An Antibody Fv Modelled Against Phage Lsr2

The surface that the antibody covered on Lsr2, a protein from a tailed phage (Caudoviricetes), consisted of a helical stretch and the loops beside it. It offered a mixture of acidic, basic and uncharged side chains. All structures and outcomes described here reflect how a predictive model saw the interface, and none was measured in a laboratory.

The target sequence was: MARVTHVSVLDDLDGRPIDDGDANAVPFSFRGVDYVIDLRTSNVMKFEKALEKWIEHANRVGGRKRSTRIAASALGRREQLKQIREWARGEGYDVSDRGKVPEDVIEAFEAANA

The starting Fv was: VH: EVQLVESGGGLVQPGKSLKLSCEASGFTFSNRWMHWVRQAPGRGLESVAYISLDSAIIKYADAVKGRFTVSRDNAKNLLFLQMNILKSEDTAMYYCARFTYPLDYWGQGTMVTVSS VL: DIQMTQSPSSLPASLGDRVTINCQASQDISDDLNWYQQKPGKAPKLLIYYADELDDGVPSRFSGSGSGRDSSFTISSLESEDIGSYYCQQFYSDKVTFGPGTKLEIK

This is the structural model for those sequences.
């Protein structure tokens, strides 16, 4: 029996499905804790606008573009996880076709593909 | 105080190219997304393309995808629109706008006429 | 793509009138809707964002409301400087679209 798996990305802010090509994985840090939030493009701008007055008065201490570039590579969250799983199987990791990818696998992928 | 000044419009034959520029002043250009919007004579507004502050997110209207390229030079406060393979339906006033979620400031536009 | 419609397409009105312009989206866009004014021969100007938030410096006679697929824009008491075209615009999806516009004129 042939099976087709369909994965949809949800916007983390409002829970709505994100159309293909409109998903953005946005990394940020607050008080030493790193986060990633999945947002449609319009919610990326809402997030940036909400931070605007704080950023205007802040001192920029780095120019990290790498995480944003990866998020904007036209890969949605579904495609990112698919890419990580395919790489991981090629490297000999035991990963499932769906569901969460172990954090150590994600870290290995990012280190090998930075 | 915010100013957006478009340039580079003109009369051009179908199939040719033009490059539009927008010079920004009065705000931190490198912290703002930017948008190109056009208006054909006597017609409504049409989104053409937009670009994030770091050029990581770029989107095009279907009618121009593959023909137009938006870019920016944050050091010089310039936004660009490279328009290739121009068609008569590209005839319009082209506006540069600051994109802070709404399009909160607009330039006065530069006219592009594509005619044989 | 999300199609936007506006009604009416042309609206003759008298000074002091209450004026309402409607905007409809082809799908639910939440409150991700903006309103712009374009006076004859001028660039558009932002009036309202997020459906009901007035931009700085916009007179309080302007207001917006709505969510989902249906939104409206109201001028409580029309003034002569309000003549022009009004456009709604969605930014729910990454393909920004505008309504076709409503031309507001003195009868």
């Amino acid at each position: 029996m042939a099976r087709v798996t369909h994965v949809s990305v949800l916007d983390d802010l409002d829970g709505r499905p994100i159309d293909d090509g409109d998903a953005n994985a946005v990394p940020f840090s607050f008080r030493g804790v790193d986060y990633v939030i999945d947002l449609r493009t319009s919610n990326v701008m809402k997030f940036e606008k909400a931070l605007e007055k704080w950023i205007e008065h802040a001192n920029r201490v780095g120019g990290r573009k790498r995480s944003t570039r990866i998020a904007a590579s036209a890969l949605g969250r579904r495609e990112q996880l698919k890419q990580i799983r395919e790489w991981a199987r090629g490297e000999g990791y035991d990963v499932s076709d769906r569901g969460k990818v172990p954090e150590d696998v994600i870290e290995a992928f990012e280190a090998a593909n930075a | 105080e915010v100013q957006l000044v478009e340039s580079g419009g003109g009369l051009v034959q179908p199939g040719k190219s033009l490059k539009l520029s927008c010079e920004a002043s009065g705000f931190t250009f490198s912290n703002r997304w930017m948008h190109w919007v056009r208006q054909a004579p006597g017609r409504g507004l049409e989104s053409v393309a937009y670009i994030s502050l770091d050029s990581a997110i770029i989107k095009y209207a279907d009618a121009v995808k593959g023909r137009f390229t938006v870019s920016r030079d944050n050091a010089k406060n310039l936004l660009f629109l490279q328009m290739n393979i121009l068609k008569s339906e590209d005839t319009a006033m082209y506006y540069c706008a600051r994109f802070t979620y709404p399009l909160d400031y607009w330039g006065q536009g530069t006219m592009v006429t594509v005619s044989s | 793509d999300i199609q936007m419609t506006q009604s009416p397409s042309s609206l003759p009105a008298s000074l002091g009138d209450r004026v309402t312009i409607n905007c409809q989206a082809s799908q639910d866009i939440s409150d991700d809707l903006n309103w712009y004014q374009q006076k004859p021969g001028k660039a558009p100007k932002l009036l309202i964002y997020y459906a009901d938030e007035l931009d700085d410096g916009v007179p309080s006679r302007f207001s917006g409301s709505g969510s989902g697929r249906d939104s409206s824009f109201t001028i409580s008491s029309l003034e002569s400087e309000d003549i022009g075209s009004y456009y709604c615009q969605q930014f729910y999806s990454d393909k920004v679209t505008f309504g076709p516009g409503t031309k507001l004129e003195i009868k």

Numbering runs sequentially along each chain rather than following an antibody scheme. Antibody residues are marked heavy-chain or light-chain, and all others belong to the target. At the outset, heavy-chain Trp33 lay against Thr41, Val44, Met45 and Glu48 on the helix, while light-chain Phe91 covered Thr41, Ser42 and Met45. Acidic residues of light-chain CDR-L1 faced Arg16, Arg40 and Lys46.

The first variant combined light-chain Ser30Tyr, Asp32Glu and Tyr92Phe, and was superior to the starting design by the score. Light-chain Ser30 had only grazed Arg16, whereas the tyrosine packed against it. Light-chain Asp32 had formed salt bridges with Arg40 and Lys46; the longer glutamate paired with Arg16 and Arg40 and hydrogen-bonded to Ser42, although it approached the like-charged Asp14. In the shifted pose, light-chain Phe92 lacked the tyrosine's backbone hydrogen bonds to Arg40 and Ser42 but added Pro17 to its packing on the arginines. Fuller enclosure of Arg16 may explain the result, though no mutation could be credited alone. All three were carried forward in the running best.

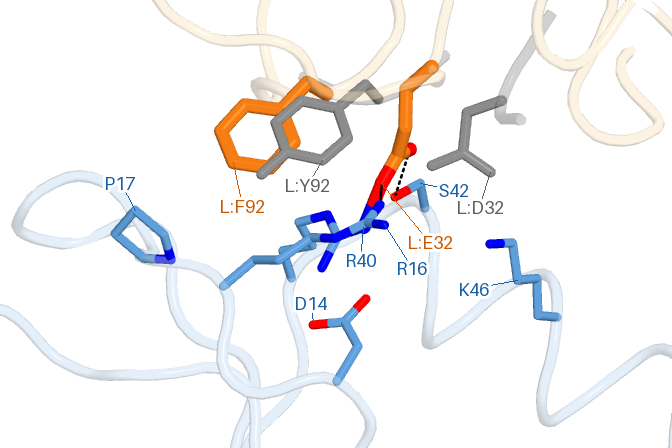
Light-chain Tyr92Phe and Asp32Glu near Arg16, Pro17, Arg40 and Ser42, with old side chains gray, new ones orange and target residues blue. Here and below, any dashes link polar atoms that lie close in one sampled model; the discussion ignores those that don't recur across predictions.

Heavy-chain Ser30Trp and Trp33Phe, together with light-chain Tyr30Leu, produced a large predicted loss. The new tryptophan reached Arg60, and the leucine still touched Arg16. Heavy-chain Phe33, however, kept only Thr41 and Met45, giving up Val44 and Glu48. Phenylalanine is smaller than tryptophan and has no ring NH to donate to Glu48, which probably contributed.

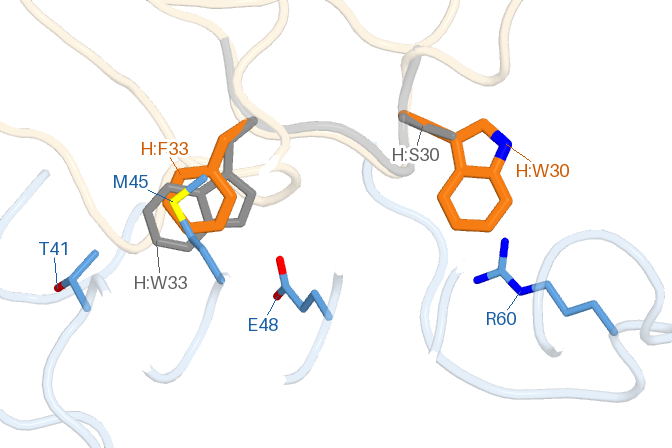
Heavy-chain Trp33Phe and Ser30Trp with Thr41, Met45, Glu48 and Arg60, the old binder overlaid on the new pose.

A variant bearing heavy-chain Trp33Leu and Tyr50Thr and light-chain Phe91Leu was far inferior by the score. It could not be placed reliably on the target, so its contacts were unknown. The replaced rings had all packed around Thr41, and smaller side chains presumably left that part of the helix poorly covered.

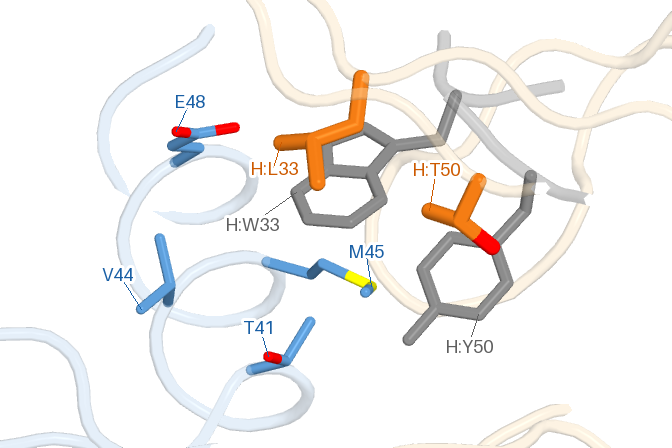
Heavy-chain Trp33Leu and Tyr50Thr with Thr41, Val44, Met45 and Glu48.

Heavy-chain Leu53His with light-chain Glu32Asn and Phe91Arg was predicted to destabilize the complex. The histidine made little of the leucine's contact with Glu48. Neutral light-chain Asn32 hydrogen-bonded to Lys46 but could not replace the salt bridges to Arg16 and Arg40, and light-chain Arg91 held Ser42 while losing Thr41 and Met45. Both light-chain changes made the binder more positive opposite an already basic patch, a likely disadvantage.

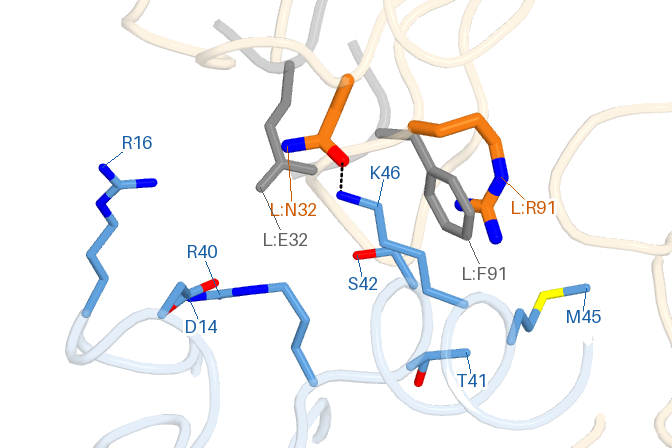
Light-chain Phe91Arg and Glu32Asn with Arg16, Arg40, Thr41, Ser42, Met45 and Lys46.

The next variant, heavy-chain Arg32Asn and Asp54Glu plus light-chain Phe91Leu, was expected to hurt binding. The asparagine abandoned the arginine's salt bridge to Glu52, and the glutamate merely traded a faint contact with Arg66 for one with Arg60. Light-chain Leu91 packed only on Ser42, suggesting that a branched aliphatic group could not span Thr41 and Met45 as the flat ring had.

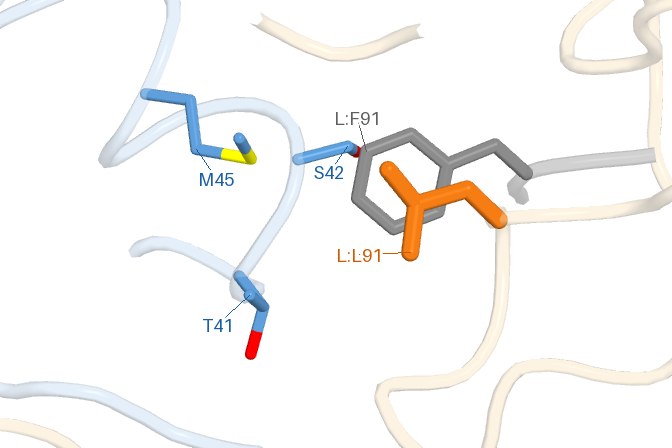
Light-chain Phe91Leu with Thr41, Ser42 and Met45.

Heavy-chain Asp54Asn, Thr100Val and Tyr101Leu also amounted to a predicted loss. The first two removed only marginal contacts, and the leucine added Met45 to the tyrosine's contact with Ser42. Across the interface, however, light-chain Phe91 lost Thr41 and Met45. The altered CDR-H3 may therefore have disturbed neighbouring packing even as it gained a contact of its own.

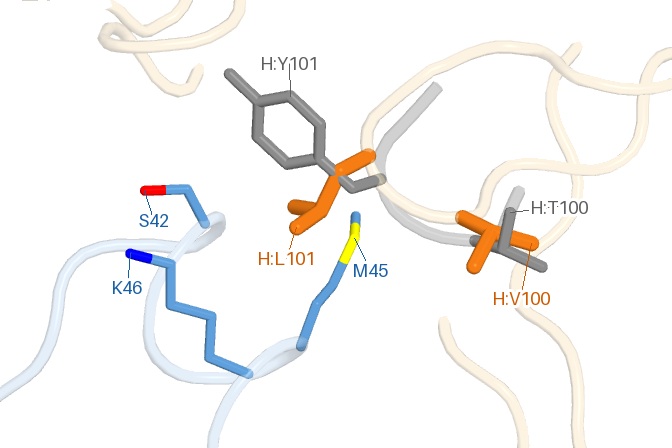
Heavy-chain Tyr101Leu and Thr100Val with Ser42, Met45 and Lys46.

With heavy-chain Ala56Ser and light-chain Phe91Tyr and Ser93Leu, the design was inferior by the score. Heavy-chain position 56 stayed clear of the target, and the leucine gained packing on Asp19. Light-chain Tyr91 retained Ser42 but lost Thr41 and Met45, while light-chain Phe92 left Pro17. The added hydroxyl may have fitted poorly beside the methionine, so aromatic character alone seemed insufficient there.

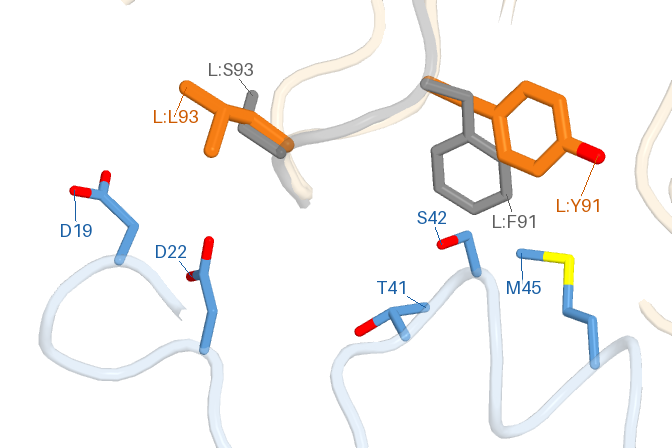
Light-chain Phe91Tyr and Ser93Leu with Asp19, Thr41, Ser42 and Met45.

Heavy-chain Trp33Asn, Leu53Gln and Asp54Phe were predicted to destabilize the complex severely. No dependable binding arrangement emerged from which to read new contacts. The tryptophan and leucine had both packed on Glu48, and a small polar asparagine could hardly have reproduced the broad face that the indole presented to the helix.

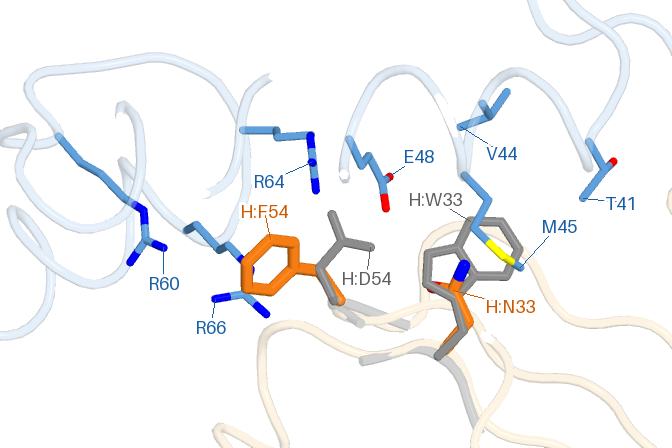
Heavy-chain Trp33Asn and Asp54Phe with Thr41, Val44, Met45, Glu48 and Arg66, the variant overlaid on the earlier pose.

Heavy-chain Leu53Arg and Thr100Asn, combined with light-chain Asp31Glu, gave a predicted gain. The arginine packed on Glu48 as the leucine had, bringing a complementary charge but forming no salt bridge. Where the threonine had brushed Met45, the asparagine hydrogen-bonded to Lys49, and light-chain Glu31 preserved the aspartate's salt bridge to Arg16. As the pose shifted, Lys46 acquired packing from heavy-chain Tyr101 and a salt bridge from light-chain Glu32. Better engagement of these lysines plausibly accounted for the gain, and the mutations passed together into the new running best.

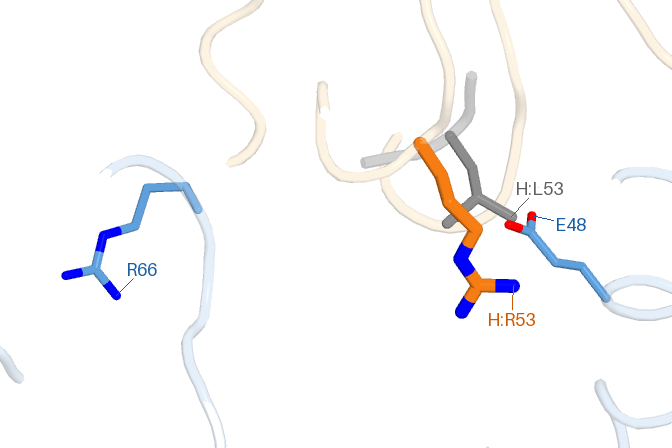
Heavy-chain Leu53Arg with Glu48 and Arg66.

On this background, heavy-chain Trp33Arg, Arg53Lys and Ser55Asp were expected to hurt. Both new basic residues formed salt bridges with Glu48, while the aspartate made no lasting contact. Heavy-chain Arg33 kept Thr41 and Met45 but lost Val44. In the altered pose, heavy-chain Tyr50 left Thr41, heavy-chain Ile57 left Val44, and the Glu52 salt bridge broke. Added charge pairing apparently did not repay these losses.

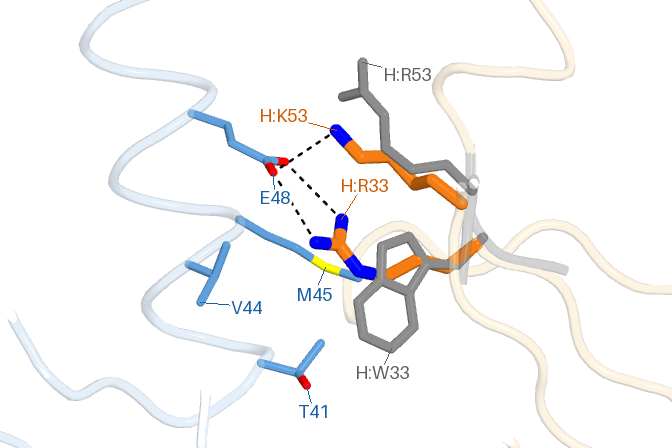
Heavy-chain Trp33Arg and Arg53Lys with Thr41, Val44, Met45 and Glu48, the old binder overlaid on the new pose.

Light-chain Glu32Asp, Tyr50Arg and Phe91Leu yielded a variant inferior to the running best by the score. The shorter aspartate still paired with Arg40 and Lys46 but no longer reached Arg16 or Ser42. The arginine packed on Lys46, like the tyrosine before it, while placing one positive charge beside another. The leucine touched Met45 and made a backbone hydrogen bond to Ser42 but missed Thr41. Any of these changes could have contributed.

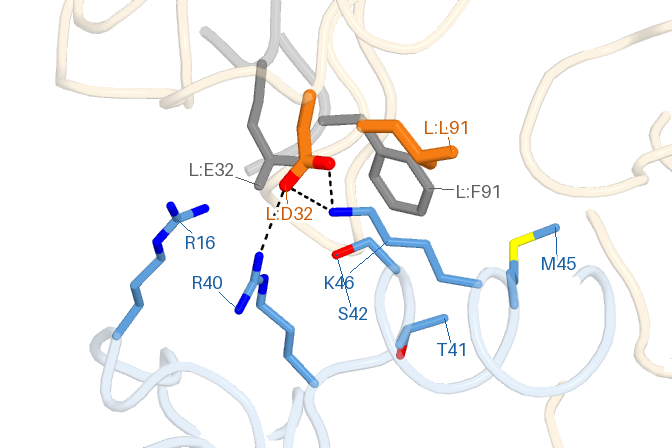
Light-chain Glu32Asp and Phe91Leu with Arg16, Arg40, Thr41, Ser42, Met45 and Lys46.

Heavy-chain Tyr50Val and Ser55Gln with light-chain Asp94Ala brought a large predicted loss. The valine fell short of Thr41, on which the tyrosine had rested, and the glutamine made no steady contact. The alanine removed a like-charge approach to Asp22 and made a backbone hydrogen bond to it, but exchanged the aspartate's hydrogen bond to Thr41 for simple packing. Light-chain Phe91 also left Thr41, and light-chain Glu32 and Tyr50 released Lys46. Weaker support around Thr41 may have unseated the wider interface.

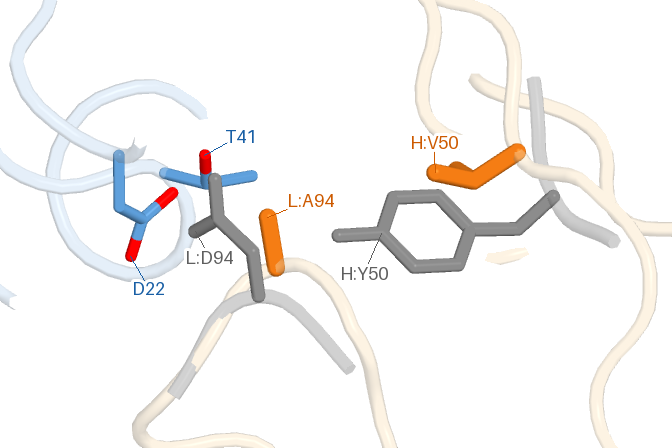
Light-chain Asp94Ala and heavy-chain Tyr50Val with Asp22 and Thr41.

The combination of heavy-chain Arg32Lys and Phe99Gly with light-chain Phe92Trp was predicted to destabilize the complex. The lysine preserved the Glu52 salt bridge, though close to the like-charged Lys49. Glycine all but eliminated the phenylalanine's packing on Met45, and the bulkier tryptophan kept Arg16 and Arg40 but lost Pro17. Light-chain Glu32 also parted from Arg16. Poorer nonpolar fit was a plausible cause.

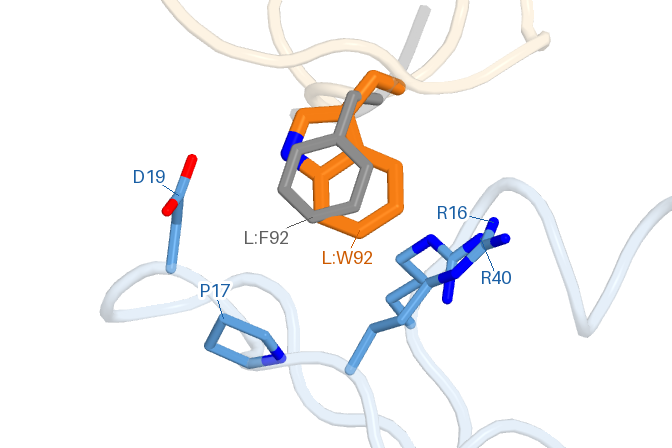
Light-chain Phe92Trp with Arg16, Pro17, Asp19 and Arg40.

Heavy-chain Ala56Val with light-chain Tyr30His and Phe92Glu was likewise expected to hurt. The valine remained off the target, and the histidine kept packing on Arg16 while adding a hydrogen bond. The glutamate formed salt bridges with Arg16 and Arg40 in place of the ring's packing on them and on Pro17, and light-chain Asp94 lost its hydrogen bond to Thr41. With light-chain Glu31 and Glu32 already present, another acid may have been worth less than an aromatic surface.

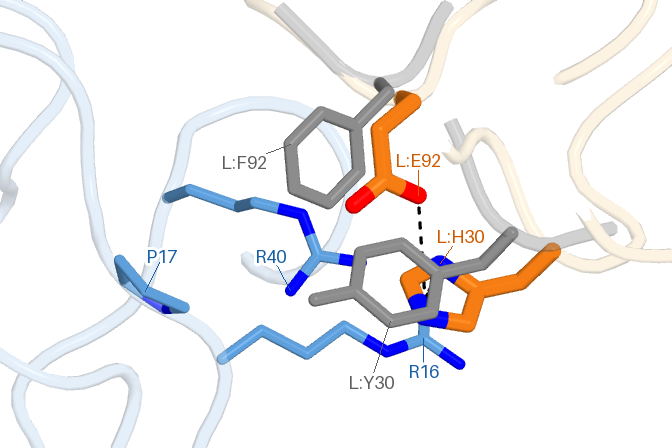
Light-chain Phe92Glu and Tyr30His with Arg16, Pro17 and Arg40.

Heavy-chain Arg32Tyr and Arg53Ser with light-chain Asp94Ser left the design about level by the score. The tyrosine surrendered the Glu52 salt bridge, while heavy-chain Ser53 replaced packing on Glu48 with a hydrogen bond. Light-chain Ser94 turned the like-charge approach to Asp22 into a hydrogen bond, and packed on Thr41 instead of bonding to it. Either these positions were tolerant or their effects cancelled, and the running best was unchanged.

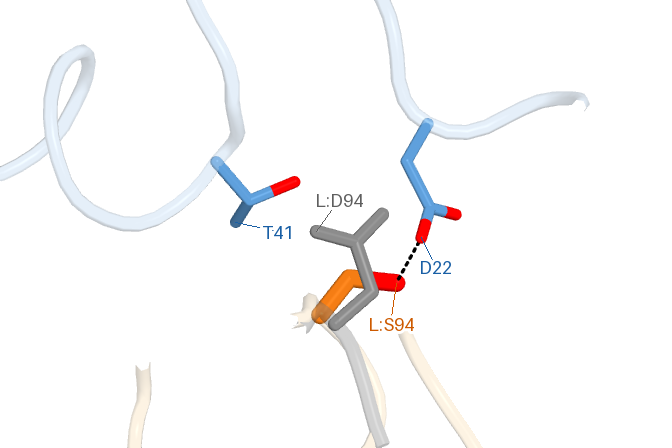
Light-chain Asp94Ser with Asp22 and Thr41.

The best design overall was therefore the ninth variant, carrying heavy-chain Leu53Arg and Thr100Asn and light-chain Ser30Tyr, Asp31Glu, Asp32Glu and Tyr92Phe. It was superior to the starting design by the score, and its interface was predicted with moderate confidence.

Its sequences were: VH: EVQLVESGGGLVQPGKSLKLSCEASGFTFSNRWMHWVRQAPGRGLESVAYISRDSAIIKYADAVKGRFTVSRDNAKNLLFLQMNILKSEDTAMYYCARFNYPLDYWGQGTMVTVSS VL: DIQMTQSPSSLPASLGDRVTINCQASQDIYEELNWYQQKPGKAPKLLIYYADELDDGVPSRFSGSGSGRDSSFTISSLESEDIGSYYCQQFFSDKVTFGPGTKLEIK

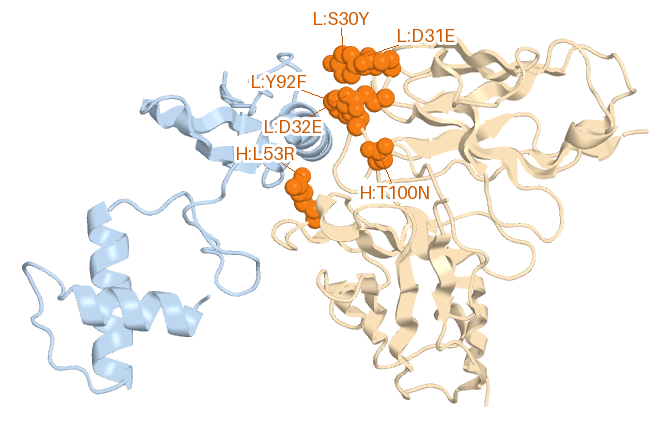
The whole final complex, with the target pale blue, the binder pale orange and side chains that differ from the start as orange spheres.

Although no mutation was tested alone, the predictions favored an aromatic core over Thr41, Ser42, Val44 and Met45. It comprised tryptophan at heavy-chain 33, which also hydrogen-bonded to Glu48, tyrosines at heavy-chain 50 and 101, and phenylalanines at heavy-chain 99 and light-chain 91. Against Arg16, Arg40 and Lys46 they favored a long acid at light-chain 32, supported by another at 31 and by rings at light-chain 30, 50 and 92, with phenylalanine at 92 also covering Pro17. A hydrogen-bonding residue at heavy-chain 100 appeared to suit Lys49, whereas heavy-chain 32 and 53 and light-chain 94 seemed more negotiable. The predictions argued against shrinking the core rings, adding a hydroxyl at light-chain 91, placing positive charge opposite the basic patch, or trading aromatic packing for extra salt bridges.